The target is a DUF1499 domain-containing protein from Pseudomonadota, possibly just one domain of it. Its site consists of a helical face and a neighbouring strand. The binder is a nanobody, and residues are numbered sequentially along each chain. All structures and binding effects here are computed; none is measured.

Target sequence: MQSFWIVHFDQVFEQVVALVKKRGWEVLAVSAANGRIEATDTTAIMGFKDDVVIRIRAEGKKSRVDMRSASRVGKGDWGVNAARIRLFLSELKQ

Starting nanobody: DVQLVESGGGLVQPGGSLRLSCAASGDISNNLLMGWYRQAPGKQRELVATITKSGYANYADSVKGRFTISRDNAKNTVYLQMNSLRPEDTAVYYCNALILTPGGSVKDYWGQGTLVTVSS

Computed backbone of the complex, before any changes:
């Protein structure tokens, strides 16, 4: 029982890390024990750095992925942070 | 400390094949991901393929169906099988390893690169 859903968590964790790198984001920190990944995306247009925090938690037979994204500098992210979250989660579900 | 050594680059005709190898040495017990990137003259370095410890692979759209990444965890070596090569695949190919440090931070390690030239 425990090994079964632990394997599901580990698989989701690996896929999240791989997708972060595929998107060209810089991985800053990882805590496998806490299911936490911290990364930064640099926007092509303005060169702003946006921080991304991804949290993976086991919930029964499934893993829940929560994601936050925020700009470090400037105002008016112009929906980039919300779009980043939607696009990432959409590809992850595939 | 971690070192990555690429090999297998060379000159090949369009439609040909090459197999790149990347041997990793040093403390790589906490490897999160290994991969291949490439940089053509005058262009930015771009991701080609990544592979997780369990063998889950991801590819850039431009190489899907032609390139295959694999790894041998016992030898700490990653391979890139490149088939149906095209002139636009000409680049320096770099091995990358993403390593988790004991403090929870992450470091990217890069090899010196191996040149692949696809030309008539």
């Amino acid at each position: 029982m425990q090994s079964f859903w632990i394997v599901h968590f580990d698989q989701v964790f690996e896929q999240v890390v791989a997708l972060v790198k595929k998107r060209g984001w810089e991985v800053l920190a990882v805590s496998a024990a806490n299911g936490r990944i911290e990364a930064t995306d640099t926007t092509a247009i303005m060169g702003f750095k946006d921080d991304v925090v991804i949290r993976i938690r086991a919930e029964g037979k499934k893993s829940r992925v929560d994601m936050r994204s925020a700009s470090r500098v400037g105002k008016g992210d112009w929906g980039v942070n919300a779009a980043r979250i939607r696009l990432f989660l959409s590809e992850l579900k595939q | 400390d971690v070192q990555l050594v690429e090999s297998g680059g060379g000159l090949v005709q369009p439609g040909g094949s090459l197999r790149l190898s990347c041997a990793a040495s040093g403390d790589i017990s906490n490897n999160l991901l290994m991969g291949w990137y490439r940089q053509a003259p005058g262009k930015q370095r771009e991701l080609v393929a990544t592979i997780t410890k369990s063998g889950y692979a991801n590819y850039a759209d431009s190489v899907k169906g032609r390139f295959t990444i694999s790894r041998d965890n016992a030898k700490n070596t990653v391979y890139l099988q490149m088939n149906s090569l095209r002139p636009e695949d000409t680049a320096v190919y770099y091995c990358n390893a993403l390593i988790l440090t004991p403090g929870g931070s992450v470091k990217d390690y890069w090899g010196q690169g191996t040149l692949v030239t696809v030309s008539s």

Each step makes substitutions in the running best, initially the starting nanobody, and is judged against it.

Problem. Binder L98, in CDR3, packs against target K21 on the helix and V27 on the strand. How would L98F change the predicted interaction?

Solution. It would strengthen it, and F98 is carried forward. The ring keeps both contacts and adds target V17, probably filling the hydrophobic space between helix and strand more fully. Binder Y56 also gains target A18, while binder V106 loses its packing on target L28.

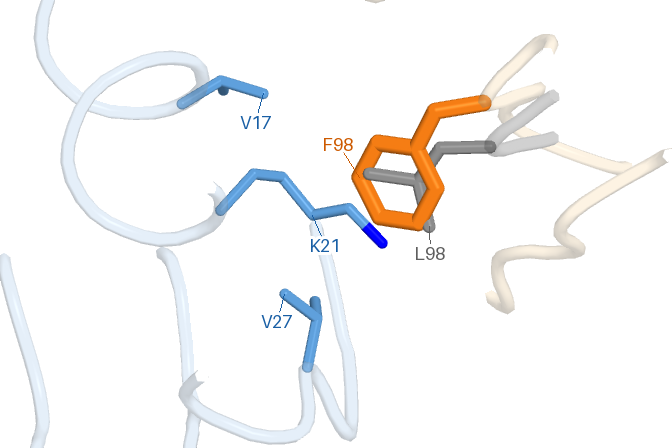
L98F beside target V17, K21 and V27, with the old side chain gray, the new one orange and target residues blue. The close-ups each come from a single predicted structure, whose polar contacts are dashed; the description keeps to bonds found in a majority of the models.

Problem. Binder D108, in CDR3, forms a salt bridge with target K21. Claim: the D108F variant and the running best are predicted to bind about equally. True or false?

Solution. False; the variant is predicted to bind far worse, and no reliable complex emerges. A likely reason is that phenylalanine cannot balance the lysine's positive charge.

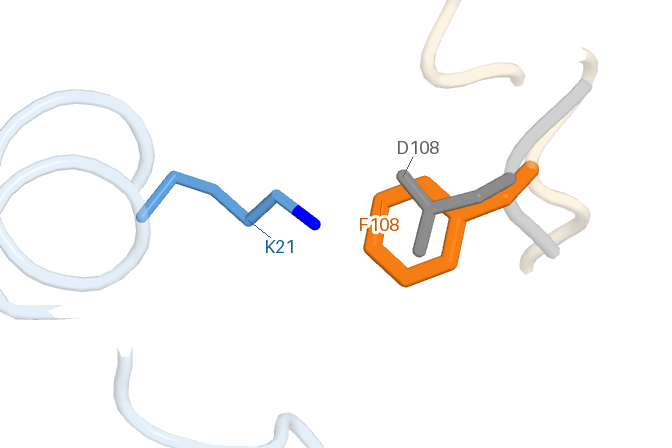
D108F near target K21, overlaid on the earlier pose.

Problem. Binder F98 contacts target V17, K21 and V27. If F98I were made, would predicted binding suffer?

Solution. Yes, severely, and its placement becomes uncertain. Since leucine is tolerated here, shape probably matters: isoleucine branches next to the backbone and may fit the space poorly.

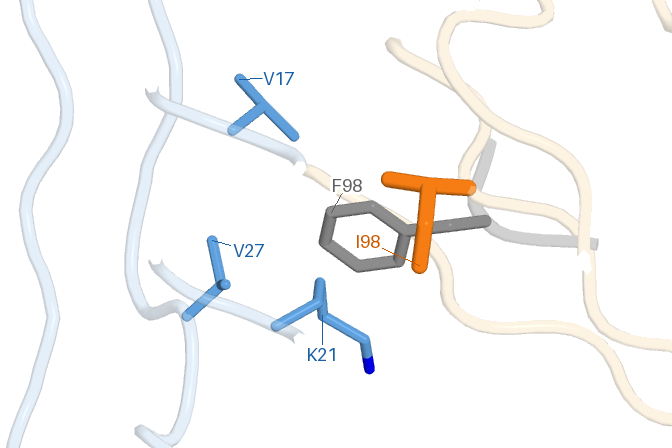
F98I with target V17, K21 and V27.

Problem. In CDR2, binder S54 hydrogen-bonds to target E14 and binder Y59 grazes target K22. In CDR3, L100 rests on target V30 and D108 pairs with target K21. State whether combining S54G, Y59L, L100I and D108V is favourable or unfavourable for predicted binding.

Solution. Strongly unfavourable, with no trustworthy pose. Losing the salt bridge is a plausible cause, but the four effects cannot be separated.

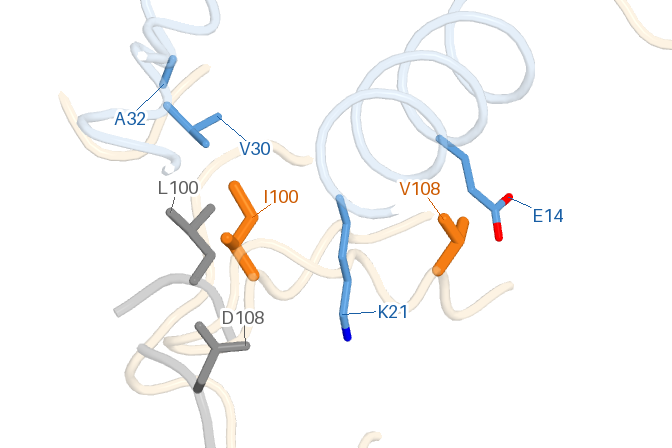
L100I and D108V with target E14, K21, V30 and A32.

Problem. Binder L33, in CDR1, packs against target A18 and K21. Binder K53 brushes target E14, S54 hydrogen-bonds to it, and F98 lies between the target's helix and strand. Can you tell me whether L33M, K53H, S54N and F98Q together improve or worsen predicted binding?

Solution. They worsen it greatly, leaving no dependable structure. Polar glutamine may suit the hydrophobic surroundings of position 98 badly, though it is not tested alone.

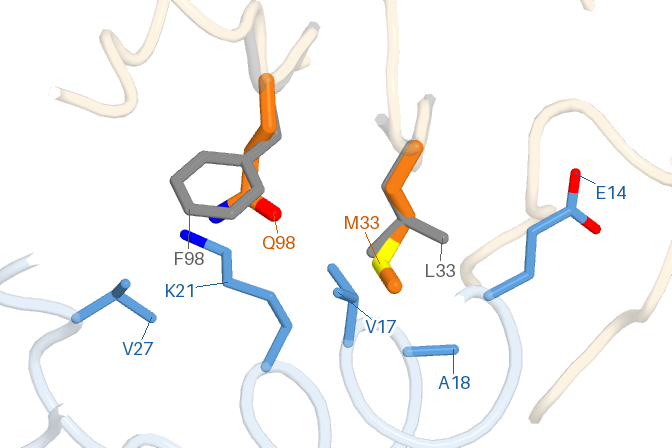
L33M and F98Q overlaid on the earlier pose, with target E14, V17, A18, K21 and V27.

Problem. Binder S54 donates a hydrogen bond to target E14. How would S54R change the predicted interaction?

Solution. It likely wouldn't change it, so S54 stays. Arginine packs against E14 and makes a backbone hydrogen bond to it, and binder L33 gains target V17. Despite the opposite charges, no salt bridge appears, which may explain the lack of gain.

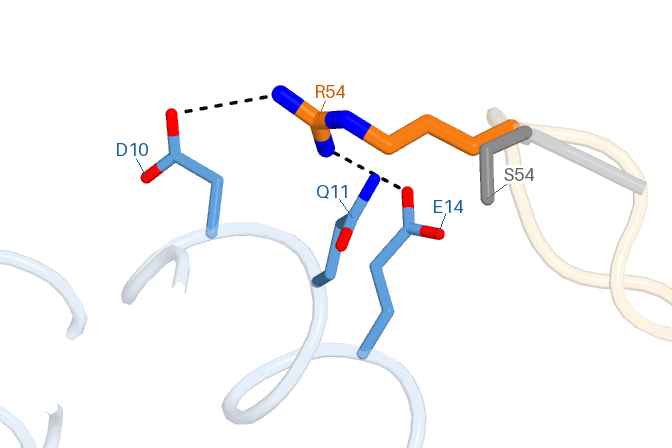
S54R near target D10, Q11 and E14.

Problem. Binder Y56, in CDR2, lies against target Q15 and A18. Claim: the Y56F variant and the running best are predicted to bind about equally. True or false?

Solution. True, about equally, and Y56 remains. Phenylalanine keeps Q15 but loses A18, suggesting that the hydroxyl and the A18 contact add little.

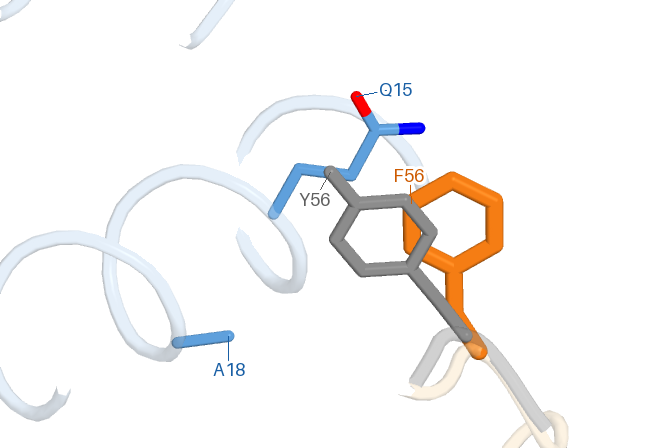
Y56F beside target Q15 and A18.

Problem. In CDR1, binder L32 contacts target V17 and V30, and L33 contacts target A18 and K21. Binder L100 packs on target V30, while G104 in CDR3 shares a backbone hydrogen bond with it. If L32Y, L33R, L100I and G104L were made, would predicted binding suffer?

Solution. Yes, badly; the complex cannot be modelled with confidence. Larger side chains may crowd the site, and arginine could repel target K21, but no single cause is established.

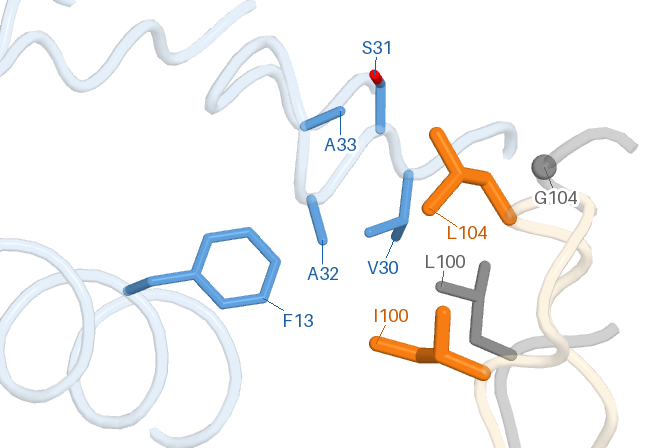
G104L and L100I overlaid on the earlier pose, near target F13, V30, S31, A32 and A33.

Problem. Binder Y59 only just reaches target K22. State whether Y59E is favourable or unfavourable for predicted binding.

Solution. Neither; it looks neutral, and Y59 is kept. Glutamate makes no lasting target contact, and binder N58 stops packing on K22. The new charge is apparently not placed to pair with the lysine.

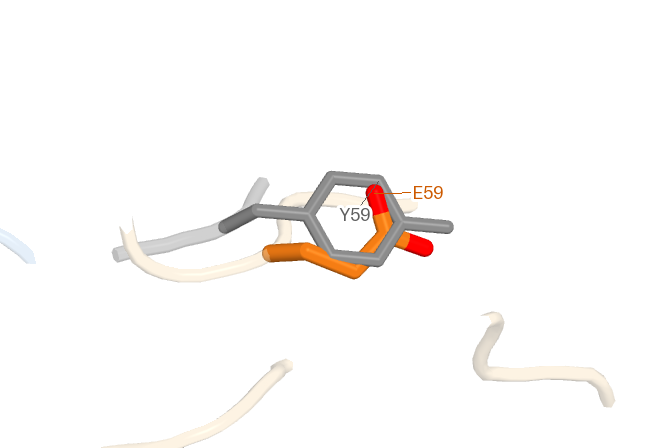
Y59E, with no target residue close enough to draw.

Problem. Binder D108 pairs with target K21. Can you tell me whether D108W improves or worsens predicted binding?

Solution. It worsens it sharply, and no credible pose is found. As with phenylalanine, a bulky neutral ring seems unable to stand in for the carboxylate.

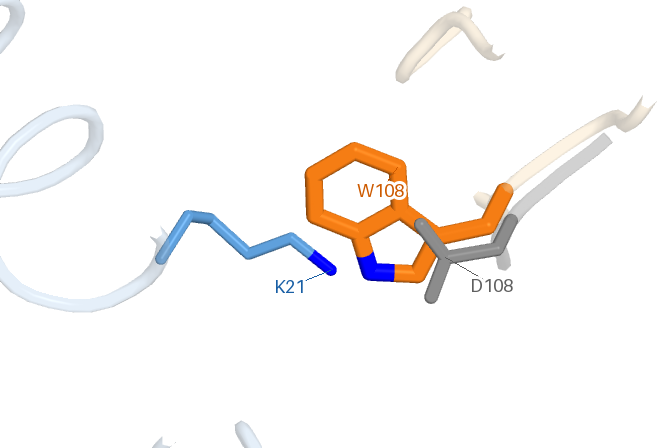
D108W by target K21, overlaid on the earlier pose.

Problem. Binder T52, in CDR2, both packs against target E14 and hydrogen-bonds to it. How would T52V change the predicted interaction?

Solution. It likely wouldn't change it, and T52 stays. Similarly shaped valine preserves the packing without the hydroxyl, so this hydrogen bond appears dispensable.

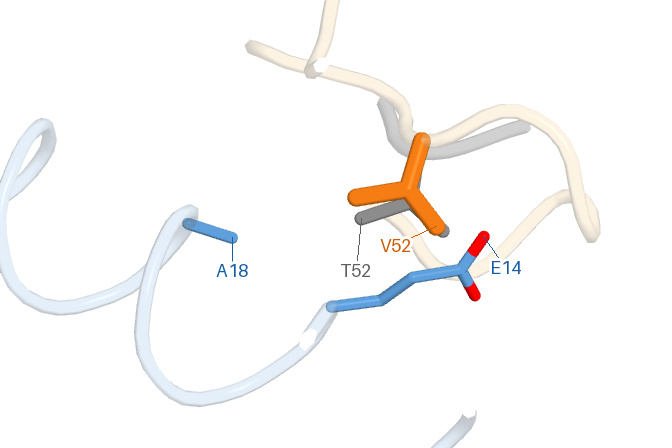
T52V with target E14 and A18.

Problem. Binder G104 makes a backbone-to-backbone hydrogen bond with target V30. Claim: the G104T variant and the running best are predicted to bind about equally. True or false?

Solution. False; the variant is predicted to bind better and becomes the running best. Threonine keeps the bond and adds packing against target A29 and V30. It also favours an extended backbone, which may steady the pairing with the target's strand.

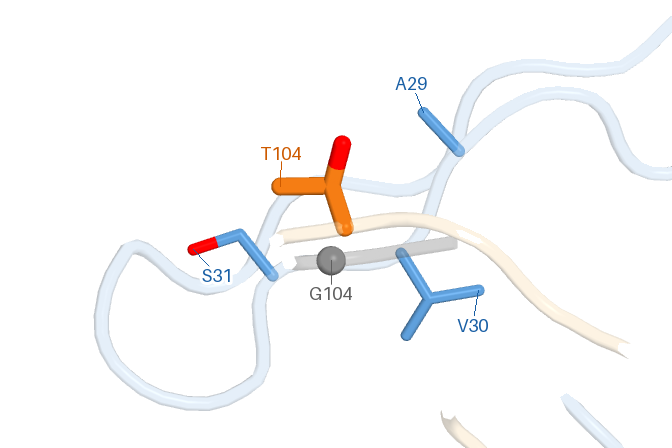
G104T alongside target A29, V30 and S31.

Problem. Binder T52 has packing and a hydrogen bond with target E14. If T52S were made, would predicted binding suffer?

Solution. No, it would hold steady, and the running best is unchanged. Serine keeps both interactions, and binder L33 picks up target V17. The threonine methyl seems unnecessary.

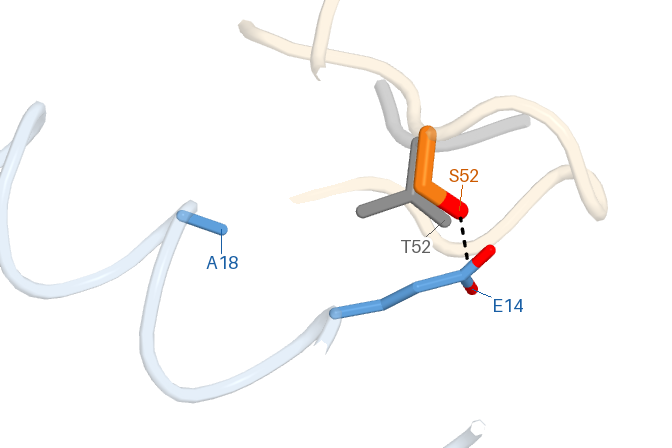
T52S with target E14 and A18.

Problem. Binder T52 and S54 hydrogen-bond to target E14. Nearby in CDR2, A57 has no stable target contact, and N58 skims target A18 and K22. State whether combining T52S, S54R, A57E and N58S is favourable or unfavourable for predicted binding.

Solution. Favourable, and all four are carried forward. S52 keeps its E14 contacts, while R54 packs against target D10 and E14 and retains a backbone hydrogen bond to E14. E57 and S58 touch no more than their predecessors.

Elsewhere, binder L33 gains target V17. In the framework, L47 now packs on target K21 and D61 forms a salt bridge with target K22. The binder may be settling more closely along the helix, but no one substitution can be credited: T52S and S54R each look neutral alone, and the others are never isolated.

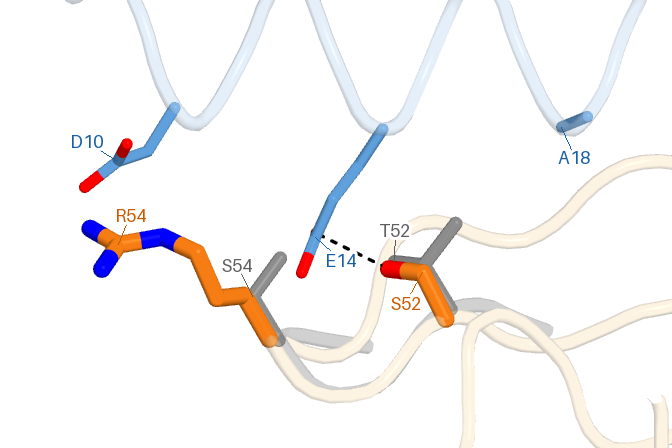
S54R and T52S with target D10, E14 and A18.

Problem. Binder G103, in CDR3, lightly touches target V30. Can you tell me whether G103E improves or worsens predicted binding?

Solution. Neither; it looks neutral, so G103 stays. Glutamate finds no steady partner and probably faces solvent. Binder T104 trades its contact with target A29 for one with S31.

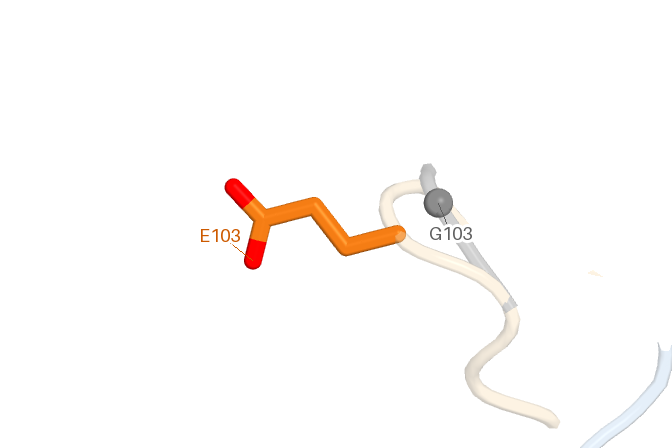
G103E, with no target residue near enough to show.

Problem. Binder S58 grazes target A18 and K22, and F98 contacts target V17, K21 and V27. Binder L100 covers target V30, and D108 pairs with target K21. How would S58R, F98L, L100V and D108P together change the predicted interaction?

Solution. They would weaken it greatly, leaving the pose unresolved. The set undoes the earlier gain at 98 and removes the K21 salt bridge; either may contribute, as may the other two substitutions.

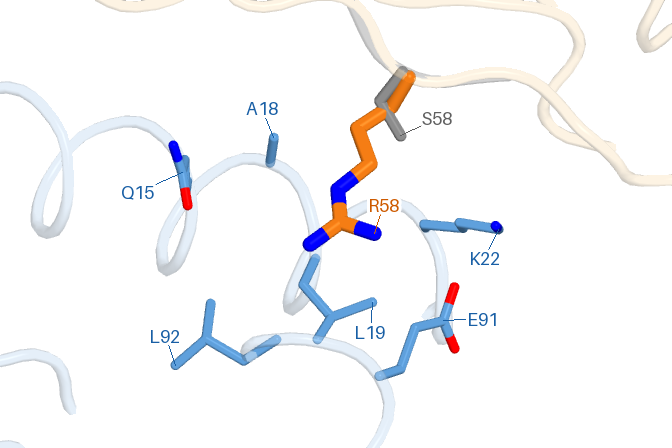
S58R overlaid on the earlier pose, near target residues including Q15, A18 and K22.

Problem. Binder S52 hydrogen-bonds to target E14, L100 packs on target V30, T104 lies along target A29 and V30, and D108 pairs with target K21. Claim: a variant with S52D, L100I, T104Q and D108N is predicted to bind about as well as the running best. True or false?

Solution. False; it is predicted to bind far worse, without a convincing pose. Aspartate at 52 could repel E14, and asparagine at 108 lacks the charge to pair with K21. These remain inferences from a combined change.

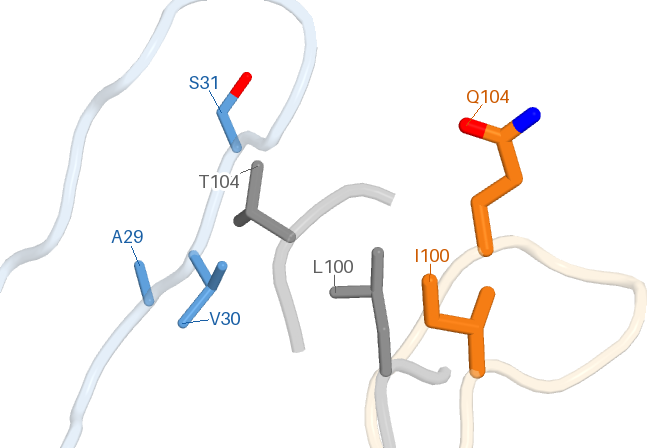
T104Q and L100I overlaid on the earlier pose, with target A29, V30 and S31.

Problem. Binder L33 packs against target V17, A18 and K21, and S52 hydrogen-bonds to target E14. Binder Y59 now has a backbone hydrogen bond to target K22, and T104 packs on target A29 and V30. If L33V, S52A, Y59W and T104S were made, would predicted binding suffer?

Solution. Yes, it would. V33 only brushes V17 and A18, A52 and W59 lose the hydrogen bonds, and S104 keeps only its backbone bond. The framework contacts with target K21 and K22 also vanish. Several small losses probably add up.

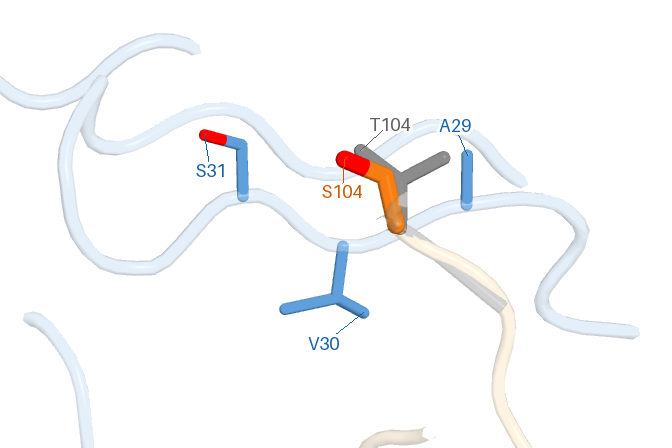
T104S beside target A29, V30 and S31.

Problem. Binder T101, in CDR3, has no persistent target contact. State whether T101K is favourable or unfavourable for predicted binding.

Solution. Neither; it looks neutral, and T101 remains. Lysine makes no steady contact either, so the position probably lies outside the interface.

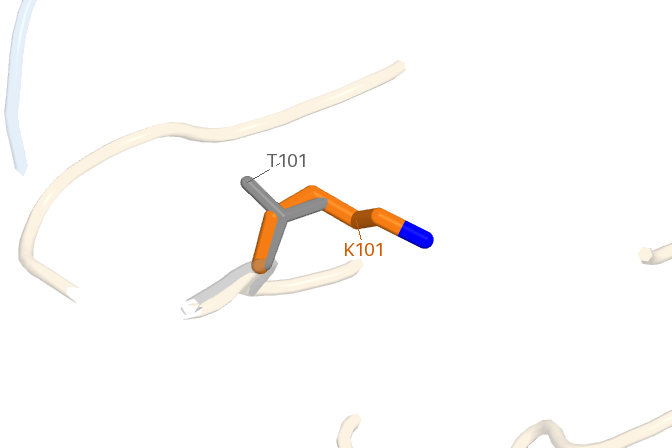
T101K, with no target residue within drawing range.

The best design overall carries T52S, S54R, A57E, N58S, L98F and G104T. It is predicted to bind far better than the start, with moderate confidence in its modelled interface.

Final nanobody: DVQLVESGGGLVQPGGSLRLSCAASGDISNNLLMGWYRQAPGKQRELVATISKRGYESYADSVKGRFTISRDNAKNTVYLQMNSLRPEDTAVYYCNAFILTPGTSVKDYWGQGTLVTVSS

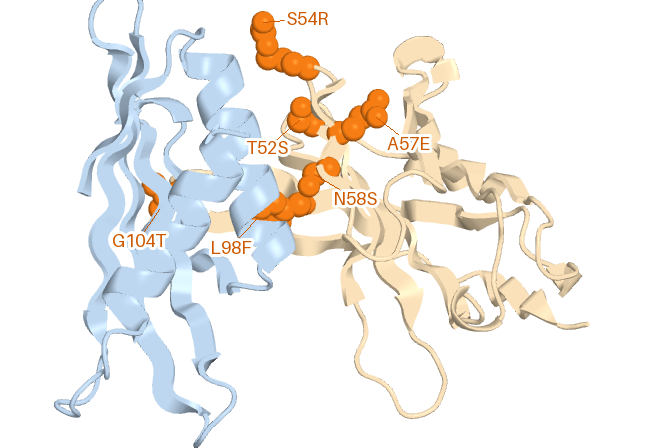
The whole final complex, with the target pale blue, the binder pale orange and the substituted side chains as orange spheres.

The predictions favour hydrophobic cover across the target's helix and strand. Phenylalanine at binder position 98, against target V17, K21 and V27, does better than leucine and far better than isoleucine. Binder L32, L33, L100 and V106 extend that cover, though none is tested alone. At 104, threonine adds packing while preserving the backbone bond to target V30.

They also favour acidic partners for the target's lysines: binder D108 for K21 and, less certainly, D61 for K22. Every variant lacking D108 fares far worse, including both single substitutions.

Near target E14 there is more freedom: binder position 52 accepts threonine, serine or valine, and 54 accepts serine or arginine. Position 56 takes tyrosine or phenylalanine against target Q15. New charges at binder 59, 101 or 103 bring no predicted benefit. Above all, the predictions argue against giving up the aspartate at 108 or the ring at 98.